# Case Study: A Helical Minibinder on a Peptidase S24/S26 Domain

The target is a Peptidase S24/S26A/S26B/S26C domain-containing protein from Eubacteriales.

Target sequence: MTQETLTRSIPMEIWCQLAREGSAPPVTICLEGDSMRPLIRRGKDPVTIIPLNRPLQKGDVVLFQLGERYIVHRVWKLKPGWVQTFGDNCWNPEPWFPEEQVLGMVVKFSRNGKVHRLDTPRACVWGRMWMAIYPIRLCYKRLRSLAGRCYRRIFPKK

Starting binder sequence: MSFEEISNLSKEQLLAIAAELFKQAEREPGFRFENAEELLKSPKFKKVMLKVLERYAKQGDKEAVELIAAAKKKAQ

Every structure here is a computed model, and every effect on binding is a calculated interface ranking, not a laboratory measurement.

## 1. Replacements at positions 32, 45 and 64

The first template was the starting binder. The variant combined arginine 32 to leucine (loop), phenylalanine 45 to alanine (helix 4) and alanine 64 to valine (helix 5). It ranked worse, so the template stayed unchanged. Leu32 kept the backbone hydrogen bond to target Thr28 but lost the side-chain contact there. Ala45 exchanged Phe45's contact with target Ile14 for one with Leu18, while position 64 made only marginal contact either way. Losing a large aromatic side chain from a greasy patch probably hurt, though the replacements were not separated.

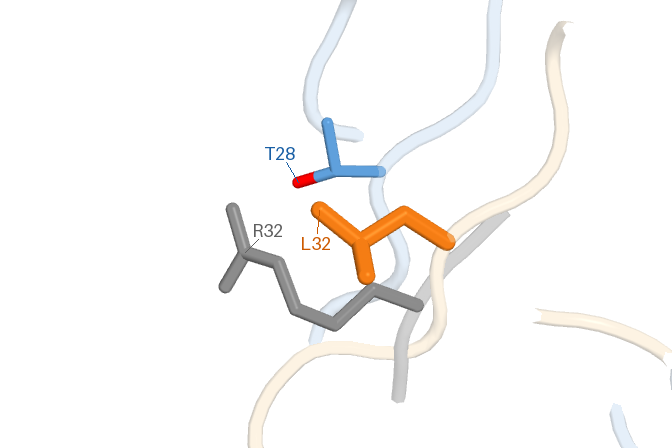
Arginine 32 to leucine beside target Thr28, with the old side chain in gray, the new one in orange and the target in blue. Dashes in these pictures mark polar contacts in a single prediction; a bond that most other predictions lack is treated as absent in the text.

## 2. Replacements at positions 7, 29 and 31

This variant carried serine 7 to glutamate (helix 1), proline 29 to leucine (end of helix 2) and phenylalanine 31 to isoleucine (loop). It ranked better, and all three replacements entered the template. Pro29 had offered a backbone hydrogen bond to target Cys30; Leu29 instead rested on target Pro11. Ile31 still covered target Pro11, Met12 and Ile29, giving up only Val27. Position 7 had no steady contact before or after. Added nonpolar contact at Pro11 may have helped, but the credit cannot be divided.

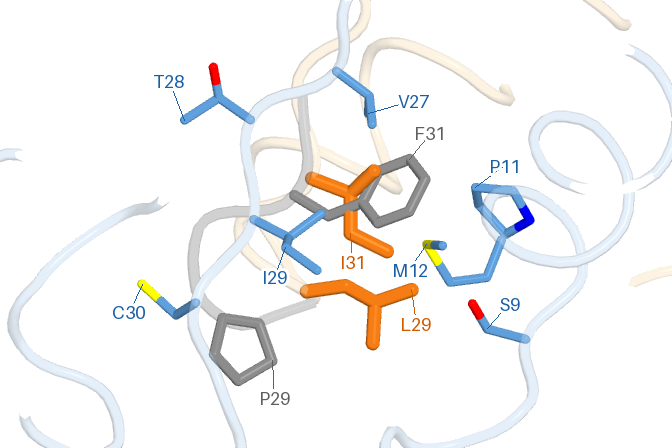
Phenylalanine 31 to isoleucine and proline 29 to leucine, near target Pro11, Met12, Ile29 and Cys30.

## 3. Replacements at positions 55 and 56

Two neighbors on helix 4 changed together: arginine 55 to tyrosine and tyrosine 56 to methionine. The variant ranked far worse and was set aside. In the template, Arg55 formed a salt bridge with target Glu13, despite lying near the like-charged target Arg8, and Tyr56 touched target Ile10 and Glu13. The model gave no reliable placement for the variant, so its new contacts cannot be read. Tyrosine cannot replace arginine's positive charge, which is a likely part of the loss.

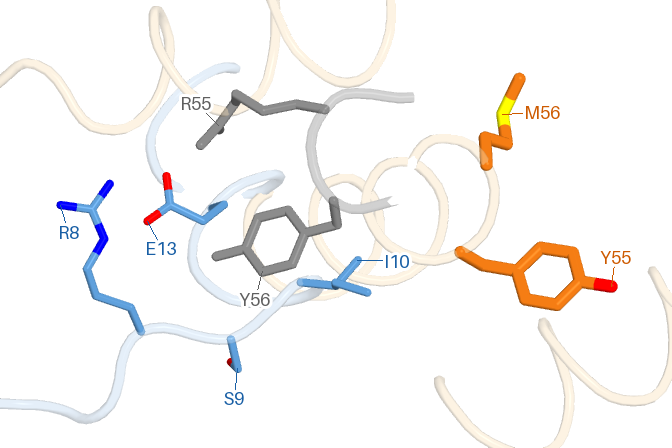
Tyrosine 56 to methionine and arginine 55 to tyrosine, laid onto the earlier design's pose near target Arg8, Ile10 and Glu13.

## 4. Replacements at positions 19 and 47

Here alanine 19 became lysine (helix 2) and lysine 47 became arginine (helix 4). The variant ranked better, and both replacements were carried forward. Lys47 had made no steady contact, whereas Arg47 formed a salt bridge with target Glu21. Position 19 touched nothing steadily in either form. The new pairing of opposite charges is the most visible explanation, although the two replacements were not tested apart.

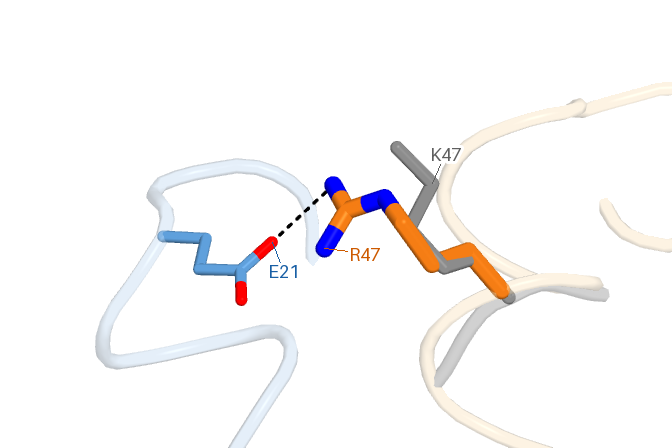
Lysine 47 to arginine, facing target Glu21.

## 5. Replacements at positions 23 and 24

On helix 2, lysine 23 was changed to arginine and glutamine 24 to tyrosine. This variant ranked about level with the template, which was kept. Position 23 stayed free of steady contact. Tyr24 only grazed target Pro11, where Gln24 had made no lasting contact, and the binder's Leu21 lost its hold on target Ile10. That small gain and small loss may have offset each other.

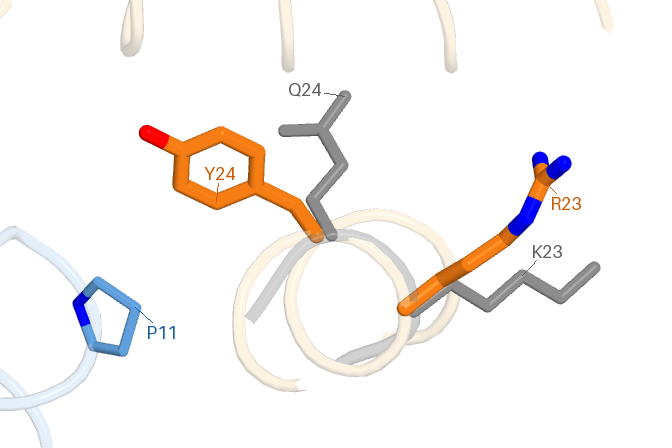
Glutamine 24 to tyrosine and lysine 23 to arginine, near target Pro11.

## 6. Replacements at positions 32, 44 and 52

The next variant joined arginine 32 to tyrosine (loop) with lysine 44 to leucine and valine 52 to isoleucine, both on helix 4. Its rank was essentially unchanged, and the template stood. Tyr32 preserved the backbone hydrogen bond to target Thr28. Leu44 lay more firmly against target Leu18 and Glu21 but lost its slight contact with Ser23. Ile52 met the same target residues as Val52, Glu13 and Ile14, as might be expected of two similar nonpolar side chains.

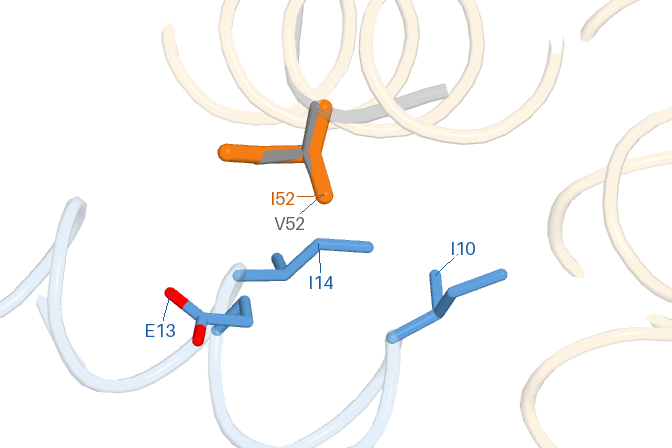
Valine 52 to isoleucine, near target Ile10, Glu13 and Ile14.

## 7. Replacements at positions 32 and 50

Arginine 32 to tyrosine appeared again, now with leucine 50 to alanine on helix 4. The ranking barely moved, and neither replacement was adopted. The loop's backbone hydrogen bond to target Thr28 survived, and position 50 had no steady target contact in either form. With the listed contacts intact, a neutral result is unsurprising.

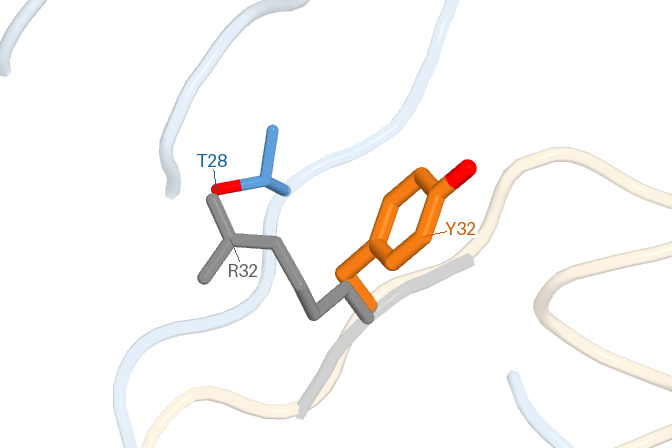
Arginine 32 to tyrosine, beside target Thr28.

## 8. Replacements at positions 24, 32 and 40

This variant brought together glutamine 24 to tyrosine (helix 2), arginine 32 to tyrosine (loop) and leucine 40 to alanine (helix 3). It ranked better, and all three became part of the template. Tyr24 now settled against target Pro11, a contact Gln24 had lacked. Tyr32 kept the backbone hydrogen bond to target Thr28, and position 40 remained without steady contact. An aromatic ring beside a proline is a plausible source of the gain, but the combination leaves this unproven.

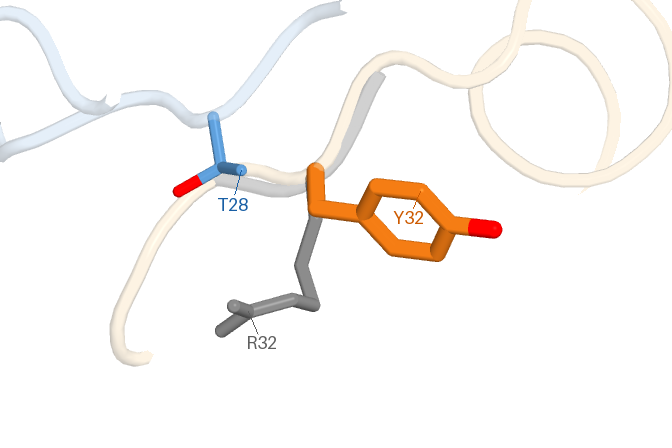
Arginine 32 to tyrosine, beside target Thr28, in the variant that also carried changes at positions 24 and 40.

## 9. Replacements at positions 45, 55 and 67

Phenylalanine 45 to leucine and arginine 55 to lysine, both on helix 4, were joined by leucine 67 to alanine on helix 5. The variant ranked worse, leaving the template in place. Phe45 had lain against target Ile14 and Leu18; Leu45 merely brushed them. Lys55 kept a positive charge near target Arg8 but lost the salt bridge with target Glu13. The binder's Tyr24 and Ile31 also lost target Pro11. Position 67 had no steady contact in either form. The smaller side chain at 45 probably covered less of the greasy patch.

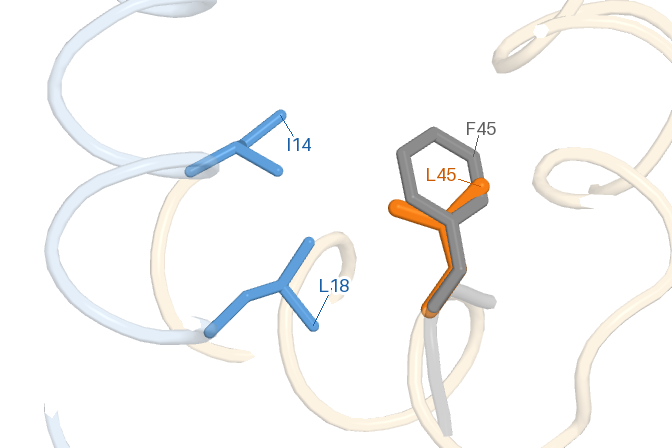
Phenylalanine 45 to leucine, near target Ile14 and Leu18.

## 10. Replacements at positions 13, 21 and 42

Glutamine 13 to isoleucine and leucine 21 to methionine, on helix 2, were combined with serine 42 to arginine in a loop. The result was about equal to the template, which remained. Met21 retained Leu21's contacts with target Pro11 and Ile14, consistent with their shared nonpolar character. Position 13 made no steady contact, and Arg42 only skimmed target Ser23. The binder's Lys44 lost Ser23 and Arg47 lost its salt bridge with target Glu21, yet the ranking hardly changed; the contacts do not explain why.

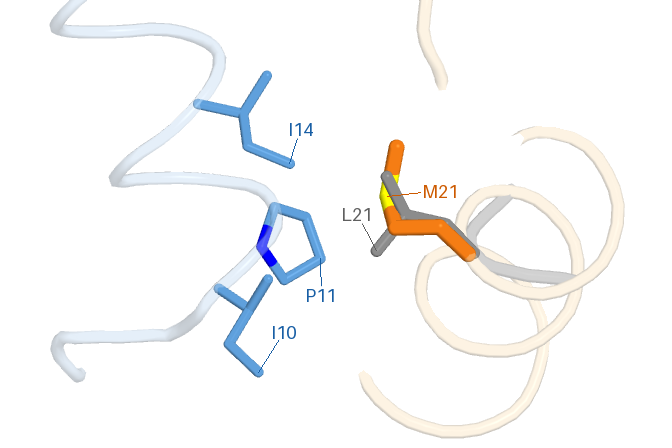
Leucine 21 to methionine, near target Ile10, Pro11 and Ile14.

## 11. Replacements at positions 31, 34 and 48

In the loop, isoleucine 31 became asparagine and glutamate 34 became isoleucine; on helix 4, valine 48 became leucine. The variant ranked far worse and was discarded. The template had Ile31 on target Pro11, Met12 and Ile29, Glu34 in a backbone hydrogen bond with target Pro26, and Val48 against target Ile14, Gln17 and Leu18. No trustworthy placement emerged for the variant, so its contacts are unknown. Polar Asn31 is a poor match for that nonpolar surface and may have contributed.

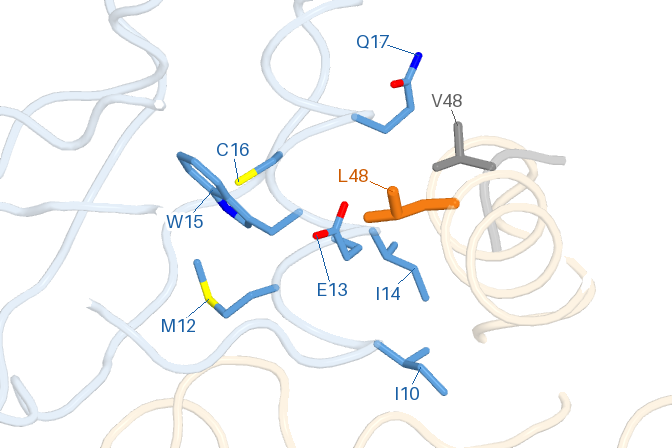
Valine 48 to leucine, laid onto the earlier design's pose near target Ile14, Gln17 and neighboring residues.

## 12. Replacements at positions 21, 39 and 56

Leucine 21 to tryptophan (helix 2), leucine 39 to phenylalanine (helix 3) and tyrosine 56 to leucine (helix 4) were tested together. This variant ranked far worse, and the template was retained. Trp21 still met target Pro11 and Ile14, and Phe39 added target Leu18 and Ser23 to Pro25. Leu56, however, kept target Ile10 but lost Glu13. Elsewhere, the binder's Tyr24 and Ile31 left target Pro11, and Val48 left Ile14. The bulkier side chains may have disturbed their neighbors.

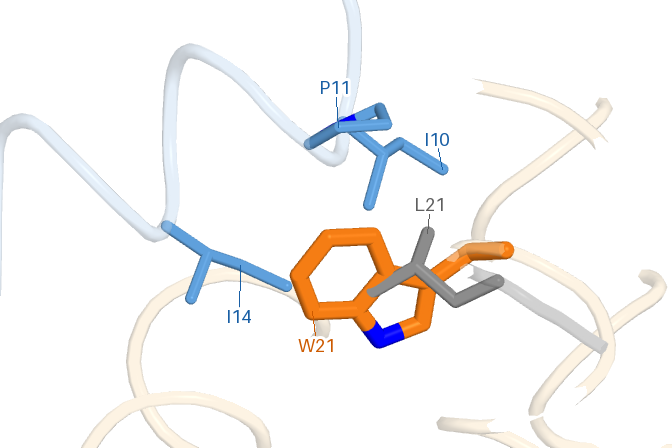
Leucine 21 to tryptophan, near target Ile10, Pro11 and Ile14.

## 13. Replacements at positions 24, 34 and 52

Tyrosine 24 to methionine (helix 2), glutamate 34 to valine (loop) and valine 52 to leucine (helix 4) made up this variant. It ranked far worse and was not kept. The modelled pose shifted: Met24 had no steady contact, and Val34 lost both the backbone hydrogen bond and the packing at target Pro26. The binder's Leu29 and Ile31 also came away from target Pro11. Leu52 still reached target Glu13 and Ile14, so the visible losses lay elsewhere.

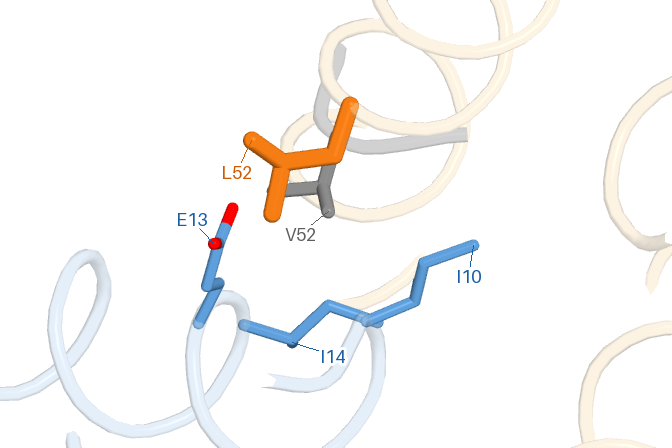
Valine 52 to leucine, near target Ile10, Glu13 and Ile14.

## 14. Replacements at positions 31, 33 and 52

Two loop replacements, isoleucine 31 to leucine and phenylalanine 33 to tyrosine, accompanied valine 52 to leucine on helix 4. The variant ranked about the same, so the template did not change. Leu31 kept target Pro11, Met12 and Ile29 and added Val27. Tyr33 gained a side-chain hydrogen bond to the backbone of target Pro11 and touched Pro25, but gave up Val27. Leu52 kept its contacts. Against these gains, Arg55 lost its salt bridge with target Glu13, possibly balancing the account.

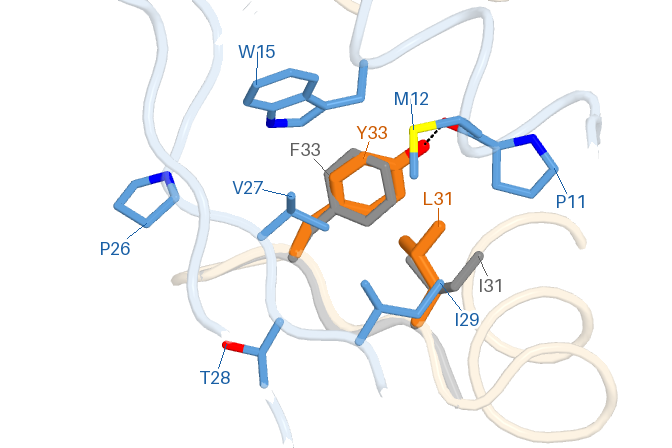
Isoleucine 31 to leucine and phenylalanine 33 to tyrosine, near target Pro11, Met12, Trp15 and Val27.

## 15. Replacements at positions 44, 48 and 61

Lysine 44 to methionine and valine 48 to proline, on helix 4, came with aspartate 61 to leucine in a loop. The variant ranked worse, and the template was held. Met44 still touched target Ser23 but lost Lys44's hydrogen bond to it, as a side chain without a charged amine would. Pro48 kept target Gln17 and Leu18 but lost Ile14. Asp61 had only grazed target Ile10, and Leu61 made no steady contact.

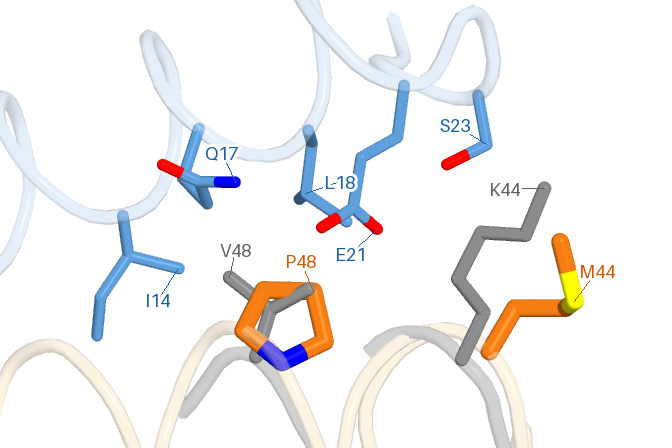
Valine 48 to proline and lysine 44 to methionine, near target Ile14, Gln17, Leu18 and Ser23.

## 16. Replacements at positions 31, 45 and 64

This variant contained isoleucine 31 to serine (loop), phenylalanine 45 to tyrosine (helix 4) and alanine 64 to valine (helix 5). It ranked far worse and was dropped. Ser31 held only target Ile29, losing Pro11 and Met12, while Tyr45 kept Ile14 but lost Leu18. Position 64 stayed marginal at target Ile10. Small, polar serine probably suits this nonpolar surface poorly, although Tyr45 may share the blame.

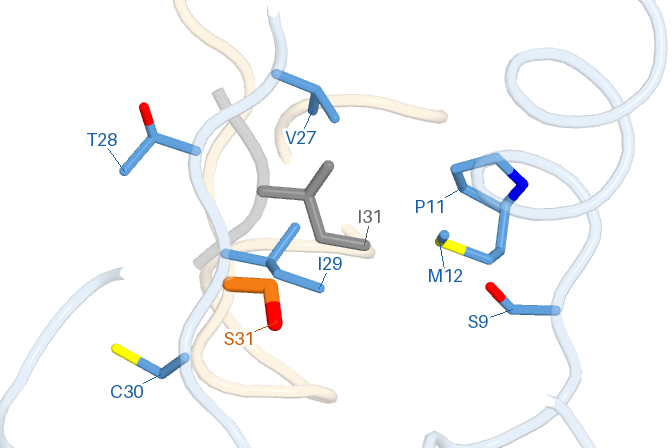
Isoleucine 31 to serine, near target Pro11, Met12 and Ile29.

## 17. Replacements at positions 38 and 42

Glutamate 38 to lysine, on helix 3, was paired with serine 42 to arginine in the following loop. The ranking was about the same, and the template stayed. Position 38 had no steady contact with either charge. Arg42 lightly touched target Ser23, while the binder's Lys44 lost its packing there. One weak contact seems to have taken the place of another.

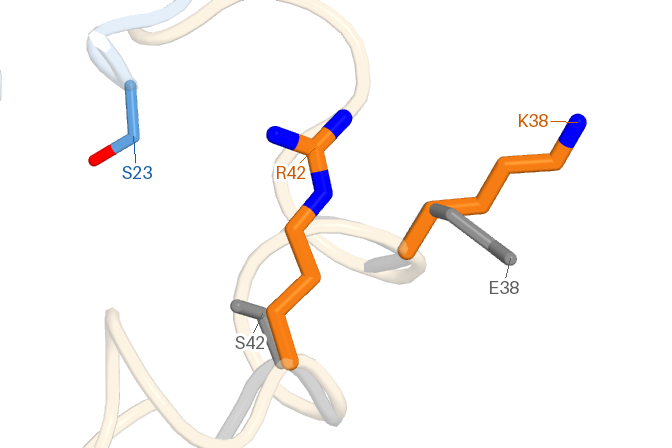
Serine 42 to arginine and glutamate 38 to lysine, near target Ser23.

## 18. Replacements at positions 29, 44 and 51

Leucine 29 to asparagine (helix 2) was combined with lysine 44 to tyrosine and lysine 51 to asparagine (helix 4). The variant ranked worse, and nothing was carried forward. Tyr44 gained target Leu18 and Glu21, including a hydrogen bond to Glu21, and kept touching Ser23. Asn29, by contrast, only grazed target Ser9 and Pro11, and the binder's Leu21 lost Pro11. Asn51 lost a faint contact with target Gln17. Polar Asn29 was probably a poorer partner for proline than leucine.

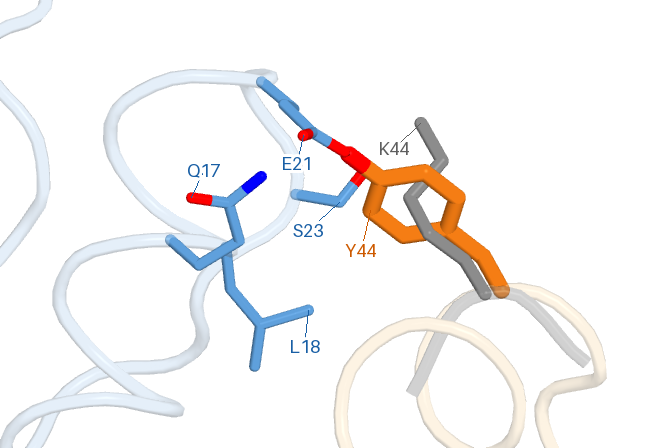
Lysine 44 to tyrosine, near target Leu18, Glu21 and Ser23.

## 19. Replacements at positions 24, 33 and 49

Tyrosine 24 to histidine (helix 2), phenylalanine 33 to tryptophan (loop) and methionine 49 to valine (helix 4) were introduced together. This variant ranked far worse, so the template was left as it was. Trp33 touched more of the target than Phe33, adding Ile14, Leu18 and Pro25, and Val49 held target Ile14. But His24 barely met target Pro11, Ile31 lost Pro11 and Lys44 lost Ser23. The extra bulk at 33 may have come at its neighbors' expense.

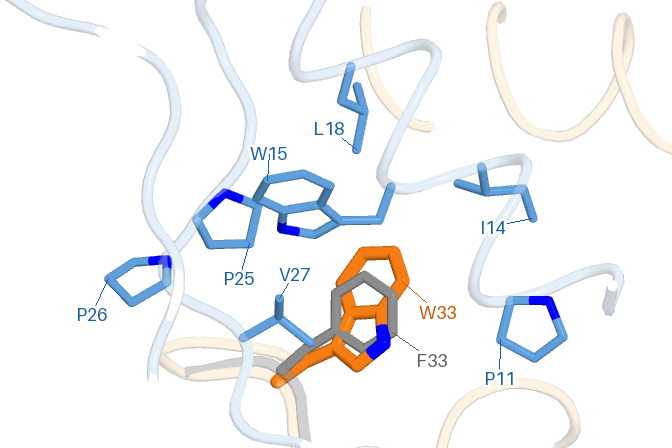
Phenylalanine 33 to tryptophan, near target Pro11, Ile14, Trp15, Leu18 and Pro25.

## The final design

The best design was therefore the template formed in the eighth trial. It carried Glu7, Lys19, Tyr24, Leu29, Ile31, Tyr32, Ala40 and Arg47, and ranked far better than the starting binder.

Final binder sequence: MSFEEIENLSKEQLLAIAKELFKYAERELGIYFENAEELAKSPKFKRVMLKVLERYAKQGDKEAVELIAAAKKKAQ

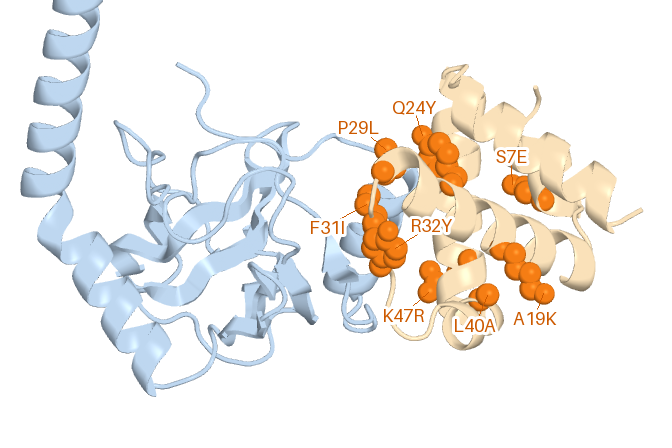
The whole final complex, with the target in pale blue, the binder in pale orange and the side chains that differ from the starting binder as orange spheres.

## What this target wants from a binder

The predictions favor a nonpolar cluster around target Pro11, built from binder Leu21, Tyr24, Leu29, Ile31 and Phe33. Position 31 tolerated leucine, but variants with asparagine or serine there fell far behind. Methionine was tolerated at 21, and tyrosine at 33. Variants with tryptophan at either position did badly, so more bulk or more contacts did not guarantee a better rank.

On helix 4, Phe45 and Val48 cover target Ile14 and Leu18. Every variant that altered either one ranked lower, always alongside other changes. Position 52 is more forgiving: valine, isoleucine and leucine all kept its contacts.

Charge matters at the edges. Arg47 can pair with target Glu21, and Arg55 with Glu13, though variants that lost one of these salt bridges sometimes held their rank. Tyr56, beside Arg55, is best kept, since both variants lacking it ranked far worse. In the loop, the backbone hydrogen bonds of Tyr32 to target Thr28 and of Glu34 to Pro26 are worth preserving; both variants that replaced Glu34 also ranked far worse.

The predictions advise against polar side chains facing Pro11, shrinking Phe45 and oversized aromatics at crowded positions. Because the replacements were tested in groups, these are leanings rather than isolated effects.